# An antibody Fv against a Rhodococcus LuxR family regulator

The target is a LuxR family transcriptional regulator from Rhodococcus.

Target sequence: MTTASLDHLRPPQIHAVPGQAHPMARGLRRPHLSPREIEVLLHWLRCDSKNEVAAGLFLSIGTVNTHLARIRTKYRDVGRSAPTKAALVARAVQDGLIELHEL

Starting Fv, numbered sequentially along each chain: VH: QVQLPESGPRLVKPSETLSLTCSVSGESVSSISSWWTWIRQHPGKGLEWIGNILGRRYTDYSPSLKTRLTISIDTSKNQFYLRLNSATAADTAVYYCARFGPPPTPSPIPRLAMDVWGQGTTVTVSS VL: DIVMTQSPLSLPVTPGEPASISCRSSQSLLDSDGYSDLDWYLQKPGQSPQLLIYLASNRASGVPDRFSGSGSGTYFTLKISRVEAEDVGVYYCMQSDDIPFTFGQGTKVEIK

Here is the predicted structure of the unmutated complex.
Amino acid sequence: MTTASLDHLRPPQIHAVPGQAHPMARGLRRPHLSPREIEVLLHWLRCDSKNEVAAGLFLSIGTVNTHLARIRTKYRDVGRSAPTKAALVARAVQDGLIELHEL
Amino acid sequence: QVQLPESGPRLVKPSETLSLTCSVSGESVSSISSWWTWIRQHPGKGLEWIGNILGRRYTDYSPSLKTRLTISIDTSKNQFYLRLNSATAADTAVYYCARFGPPPTPSPIPRLAMDVWGQGTTVTVSS
Amino acid sequence: DIVMTQSPLSLPVTPGEPASISCRSSQSLLDSDGYSDLDWYLQKPGQSPQLLIYLASNRASGVPDRFSGSGSGTYFTLKISRVEAEDVGVYYCMQSDDIPFTFGQGTKVEIK
């Protein structure tokens, strides 16, 4: 998939205010997803059904569901619940796994 | 064929930033099919994973290096980068870039591995 | 971190004879899909590492069939059915089940 890059601009650096010792300047907490979980997630976001994900990754539907459940649990554990596919799309965009214009 | 030559200064002074470039040909660096990876090998030692980047800005870093480490991409040049701040002699190593991606075999198992590696570049951190 | 332990660390071999290298992980690499995220790499003298085996048992493209991988969970084996002179180098196992990815210490294979 080829997209025109809008990132030739460098991300701005965030400079902490001296003397502050609280977490407000941190980015969103990111769950610790395994490479396999990311593979399943990215396929799920591009497919209309779990059957398509299972076929594309050579997994059973049960295994796809197990991975999605673990992904959702990991997002919930960092305070960023994703109970629906639309919520998972939002999380993936927020975390930089996909860009909105690629969907 | 994907190719991944590394480049950058071979001598870095202590406390300065170690900066390397991996030039990717044969695949877009922004492809979400592959993670772009840095690995290093200290003199006479084994391999150590440093980190990877998927797509535009999704990074995973080795916990031991995370506070000093940045991996980024430039899609217009089709390159990805390693920056390691506050270099010390302990950062002296051969640095490899690699693709963590689906091997090119016609396998029914679409799984990821480090199937393409750069030639490696030696970086020495000393006065 | 998942610790990967290889044995032996040095393996002198006679060409034409079999060789075996083991790799043990500090926790199971078995995923719910039944596969273990364990790869084998060979670094020949003066070269970059190259992929030999992925998912414990799948040979990478161009890898001769004298190389085979087996194992699951926490214990894995790389076998060379008949060692050739070109097989010398350092063999590494690596897990990609969890971040950070970790390698074994390496097994140096050399001709007696």

Every structure here is predicted, and every change in binding is a computational estimate, not a measurement.

## VL CDR1 and VH CDR2

Problem: VL Asp33 forms a salt bridge with target Arg36 and packs against Leu59. What does serine in its place do?

Solution: The mutant ranks below the starting design, which remains the template. Serine only grazes target Arg36, Leu59 and Thr63, and VL Asp31 loses its bonds to target His67 and Arg70. The missing charge probably matters.

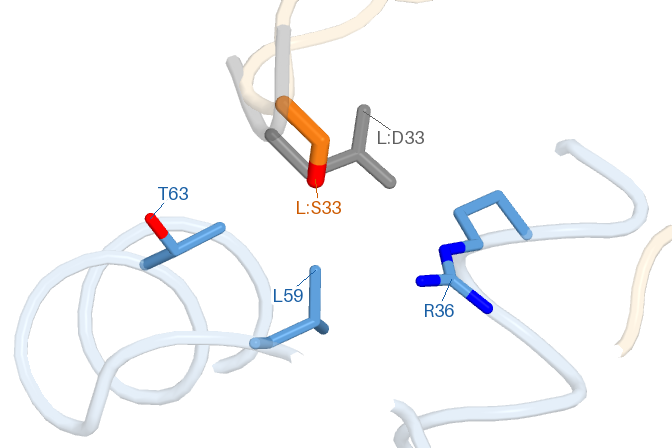
Serine in place of VL Asp33 near Arg36, Leu59 and Thr63, with the old side chain gray, the new one orange and target residues blue. Here and below, any dashes link polar atoms that lie close in one sampled model; the text follows the consensus of the predictions, so the two can differ.

Problem: VH Arg57 bonds to target Val93 and Glu99, while VH Tyr58 lies against Arg30, Ile38 and Asp95 through Leu97. VL Ser96 skims target Pro35, and VL Ile99 meets His32. What about tyrosine in place of Arg57, phenylalanine in place of Tyr58, glycine in place of Ser96 and valine in place of Ile99?

Solution: This combination scores far below the template. No reliable pose emerges, and no single mutation can be blamed.

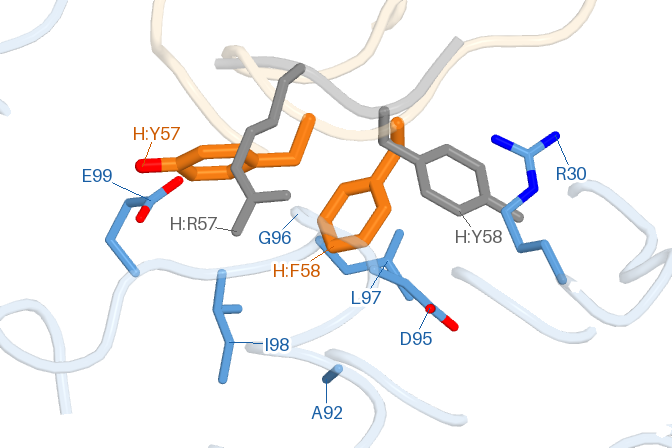
VH Tyr57 and Phe58, overlaid on the template's pose, near target Arg30, Gly96 and Glu99.

Problem: VH Leu54 lightly touches target Ile38, Leu42, Gly96 and Leu97. How does phenylalanine fare in its place?

Solution: It ranks lower. The ring packs against target Ile38, Leu42 and Leu97, but VL Asp31 loses its bonds. The added bulk may subtly disturb the fit.

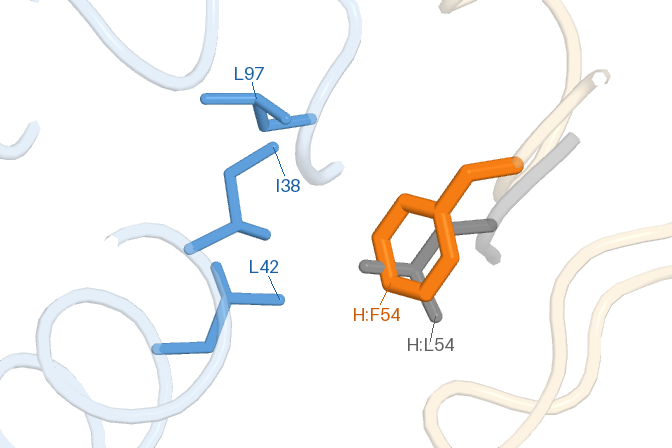
Phenylalanine in place of VH Leu54, beside target Ile38, Leu42 and Leu97.

Problem: In VH, Tyr58 covers its patch, Asp60 pairs with target Arg30, Arg111 rests on target Arg36, and Leu112 meets target Glu39. What follows from isoleucine in place of Tyr58, leucine in place of Asp60, lysine in place of Arg111 and phenylalanine in place of Leu112?

Solution: The mutant ranks far lower, with no dependable pose. Losing the ring and the salt bridge together could be costly, but the effects cannot be separated.

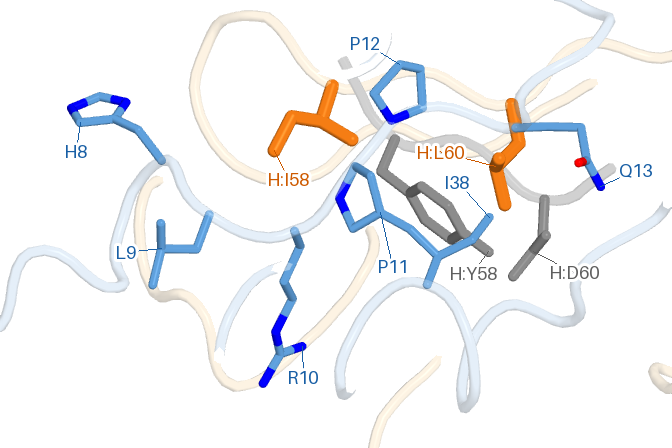
VH Ile58 and Leu60, with target His8 through Gln13 and Ile38.

Problem: VL Ser32 brushes target Thr63, Thr66, His67 and Arg70. What happens with valine in its place?

Solution: Valine scores above the template and is carried forward. It packs against target Thr66, His67 and Arg70. That closer nonpolar fit apparently outweighs losing the VL Asp31 bonds, which vanish here too.

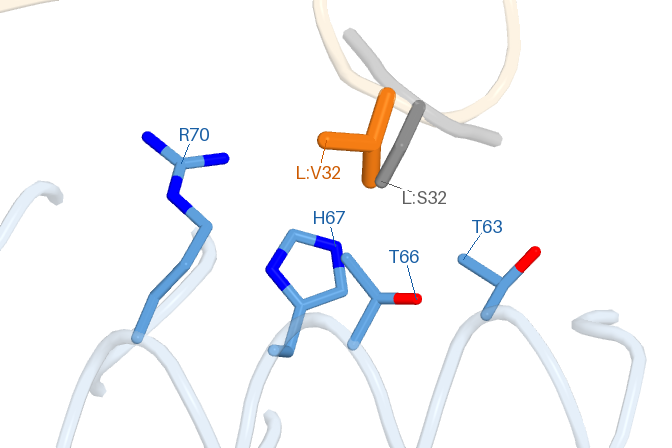
Valine in place of VL Ser32, near target Thr63, Thr66, His67 and Arg70.

Problem: VH Leu54 still sits loosely by target Ile38, Leu42 and Leu97. How does aspartate do in its place?

Solution: It falls far below the template, and the pose becomes uncertain. A carboxylate here would probably shed water without finding a partner among these nonpolar residues.

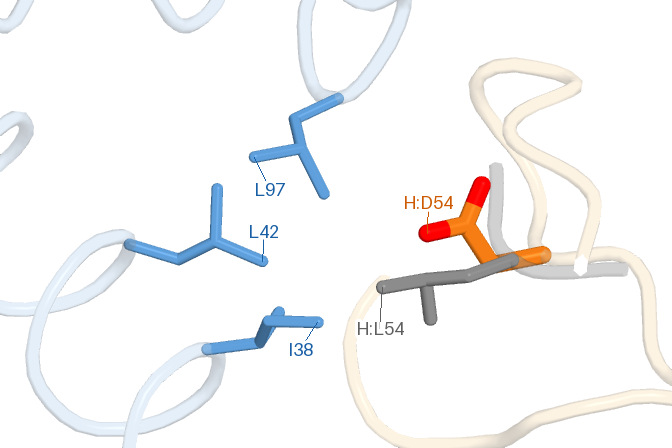
Aspartate in place of VH Leu54, overlaid on the template's pose, near target Ile38, Leu42 and Leu97.

Problem: In the current template, VL Asp33 packs only against target Leu59. What does glutamate in its place change?

Solution: The mutant ranks higher and becomes the template. Glutamate keeps the Leu59 contact, forms a salt bridge with target Arg36 and hydrogen-bonds to His67. Its extra methylene likely brings the charge within reach, offsetting lost packing at VH Arg56 and Pro110.

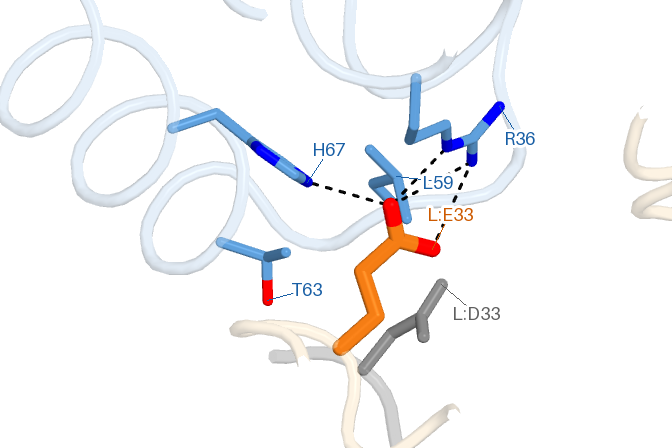
Glutamate in place of VL Asp33, among target Arg36, Leu59, Thr63 and His67.

## VH CDR3 and the VL loops

Problem: VH Pro110 now makes only glancing contact with target Arg36. What about valine in its place?

Solution: Valine ranks higher and is kept. It touches Arg36 just as faintly, so the contacts do not explain the gain. Removing proline's ring may let the loop settle differently.

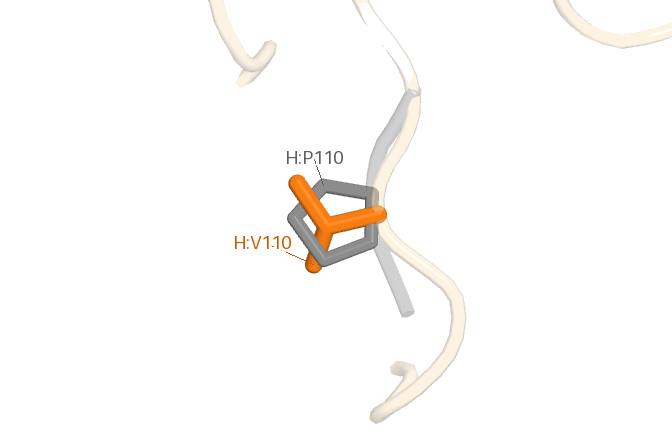
Valine in place of VH Pro110, with no target residue close enough to draw.

Problem: VH Leu112 grazes target Pro35 and VL Asp97 grazes target Ser34, while VH Pro104 and VL Asn58 make no lasting contact. What comes of lysine in place of both Pro104 and Leu112, isoleucine in place of Asn58 and leucine in place of Asp97?

Solution: Together they score above the template, and all are carried forward. VH Lys112 forms a salt bridge with target Glu39, while the other mutated positions gain no contacts. Elsewhere in VH, Trp35 reaches target Pro35, Ile109 meets Phe58, and Val110's backbone bonds to Arg36. The salt bridge is a plausible contributor, but no mutant isolates it.

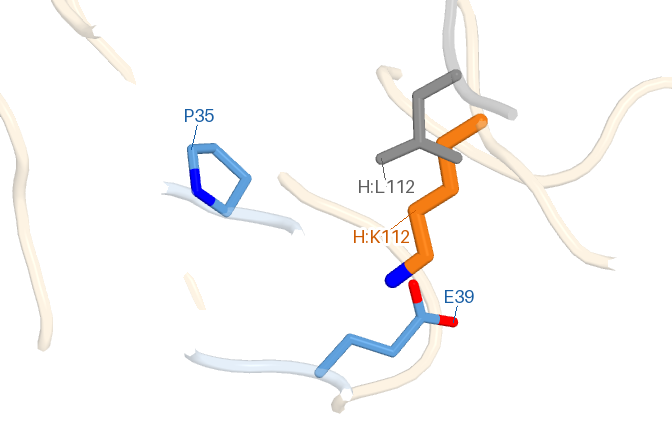
Lysine in place of VH Leu112, near target Pro35 and Glu39.

Problem: VH Met114 has no stable contact with the target. Does leucine in its place matter?

Solution: The mutant ranks about level, so methionine stays. Leucine also sits clear of the target, which may explain the tie, although VH Phe100 and VL Ile99 lose some packing.

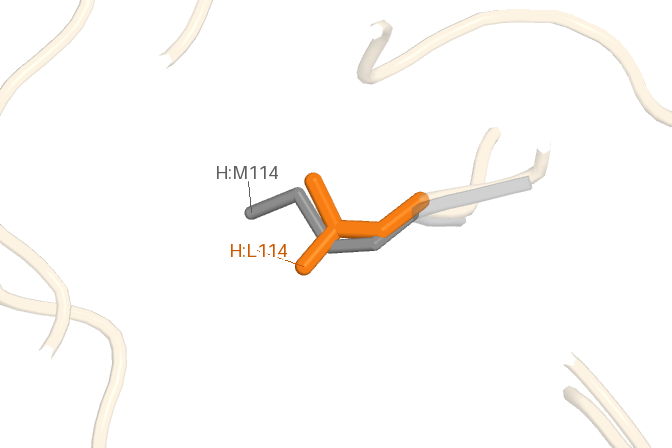
Leucine in place of VH Met114, with no target residue near enough to show.

## VH CDR2 and CDR3

Problem: VH Tyr58 hydrogen-bonds to target Arg30 and packs against it, Ile38, Asp95, Gly96 and Leu97. How does methionine fare in its place?

Solution: Methionine scores below the template. It retains only target Ile38 and Leu97, the pose moves, and VH Phe100 leaves target Pro35. A flexible chain seems a poor substitute for the broad ring and its hydroxyl.

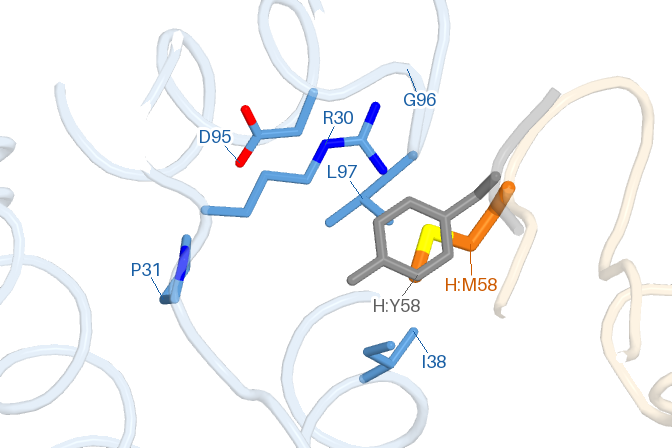
Methionine in place of VH Tyr58, near target Arg30, Ile38 and Leu97.

Problem: VH Arg57 rests on target Gly96 and pairs with Glu99. What does lysine in its place do?

Solution: The two rank about the same, and arginine stays. Lysine keeps the Gly96 contact but loses the salt bridge, suggesting that this pairing contributes little.

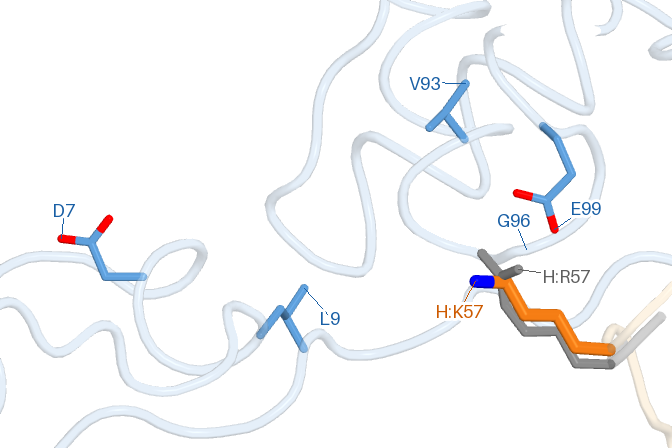
Lysine in place of VH Arg57, near target Val93, Gly96 and Glu99.

Problem: VH Arg111 packs against target Arg36, bringing like charges together. What happens with aspartate in its place?

Solution: The mutant ranks far lower. Aspartate makes no steady target contact, VH Ile109 leaves target Phe58, and VL Asp98 and Ile99 let go of target His32. Arginine's long side chain may provide packing that matters more than the repulsion.

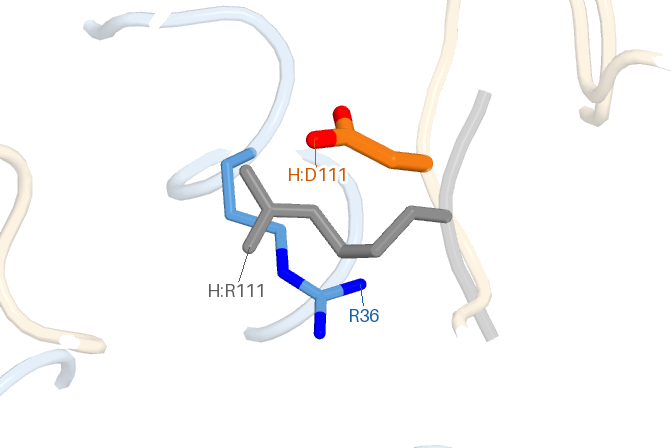
Aspartate in place of VH Arg111, with target Arg36.

Problem: VH Leu54 just reaches target Ile38 and Leu42. What about isoleucine in its place?

Solution: It scores about even with the template, which is unchanged. Isoleucine packs against Ile38 and the pose shifts. Gains at VH Trp35, Tyr58 and Lys112 appear to balance losses at VH Phe100, VL Glu33 and VL Ile99.

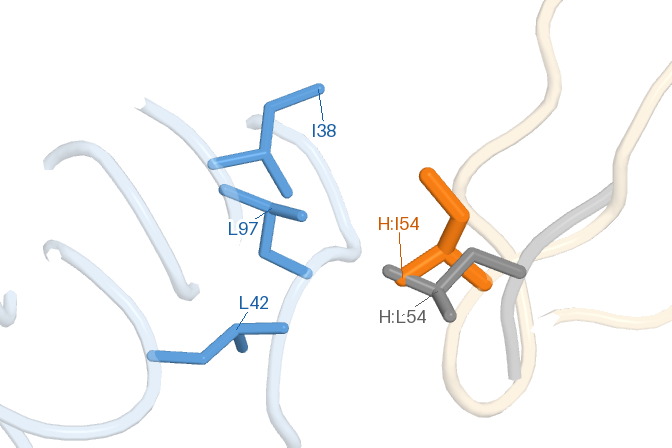
Isoleucine in place of VH Leu54, beside target Ile38, Leu42 and Leu97.

## The whole interface

The best design carries VH Lys104, Val110 and Lys112 with VL Val32, Glu33, Ile58 and Leu97. It ranks far above the start, with a confidently predicted interface.

Final sequence: VH: QVQLPESGPRLVKPSETLSLTCSVSGESVSSISSWWTWIRQHPGKGLEWIGNILGRRYTDYSPSLKTRLTISIDTSKNQFYLRLNSATAADTAVYYCARFGPPKTPSPIVRKAMDVWGQGTTVTVSS VL: DIVMTQSPLSLPVTPGEPASISCRSSQSLLDVEGYSDLDWYLQKPGQSPQLLIYLASIRASGVPDRFSGSGSGTYFTLKISRVEAEDVGVYYCMQSLDIPFTFGQGTKVEIK

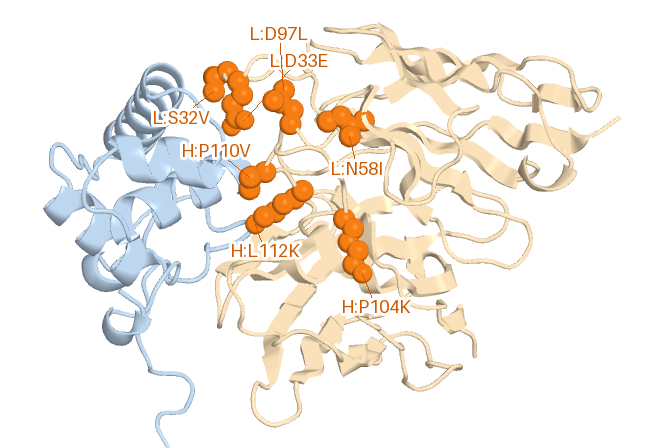
The final complex, with the target pale blue, the binder pale orange and the mutated side chains as orange spheres.

The predictions favor tyrosine at VH 58, spanning target Arg30, Ile38 and Leu97, with VH Asp60 pairing with Arg30. Around target Arg36, they favor a long acidic side chain at VL 33 and arginine at VH 111. Valine suits both VL 32, against the helix bearing target His67, and VH 110. Lysine at VH 112 complements target Glu39, though its own contribution is untested. VH Trp35, VH Phe100 and VL Phe101 supply aromatic packing on target Pro35.

VH 54 does best with a medium aliphatic side chain, and VH 57 accepts arginine or lysine. The predictions disfavor aspartate or phenylalanine at VH 54, methionine at VH 58, aspartate at VH 111 and serine at VL 33.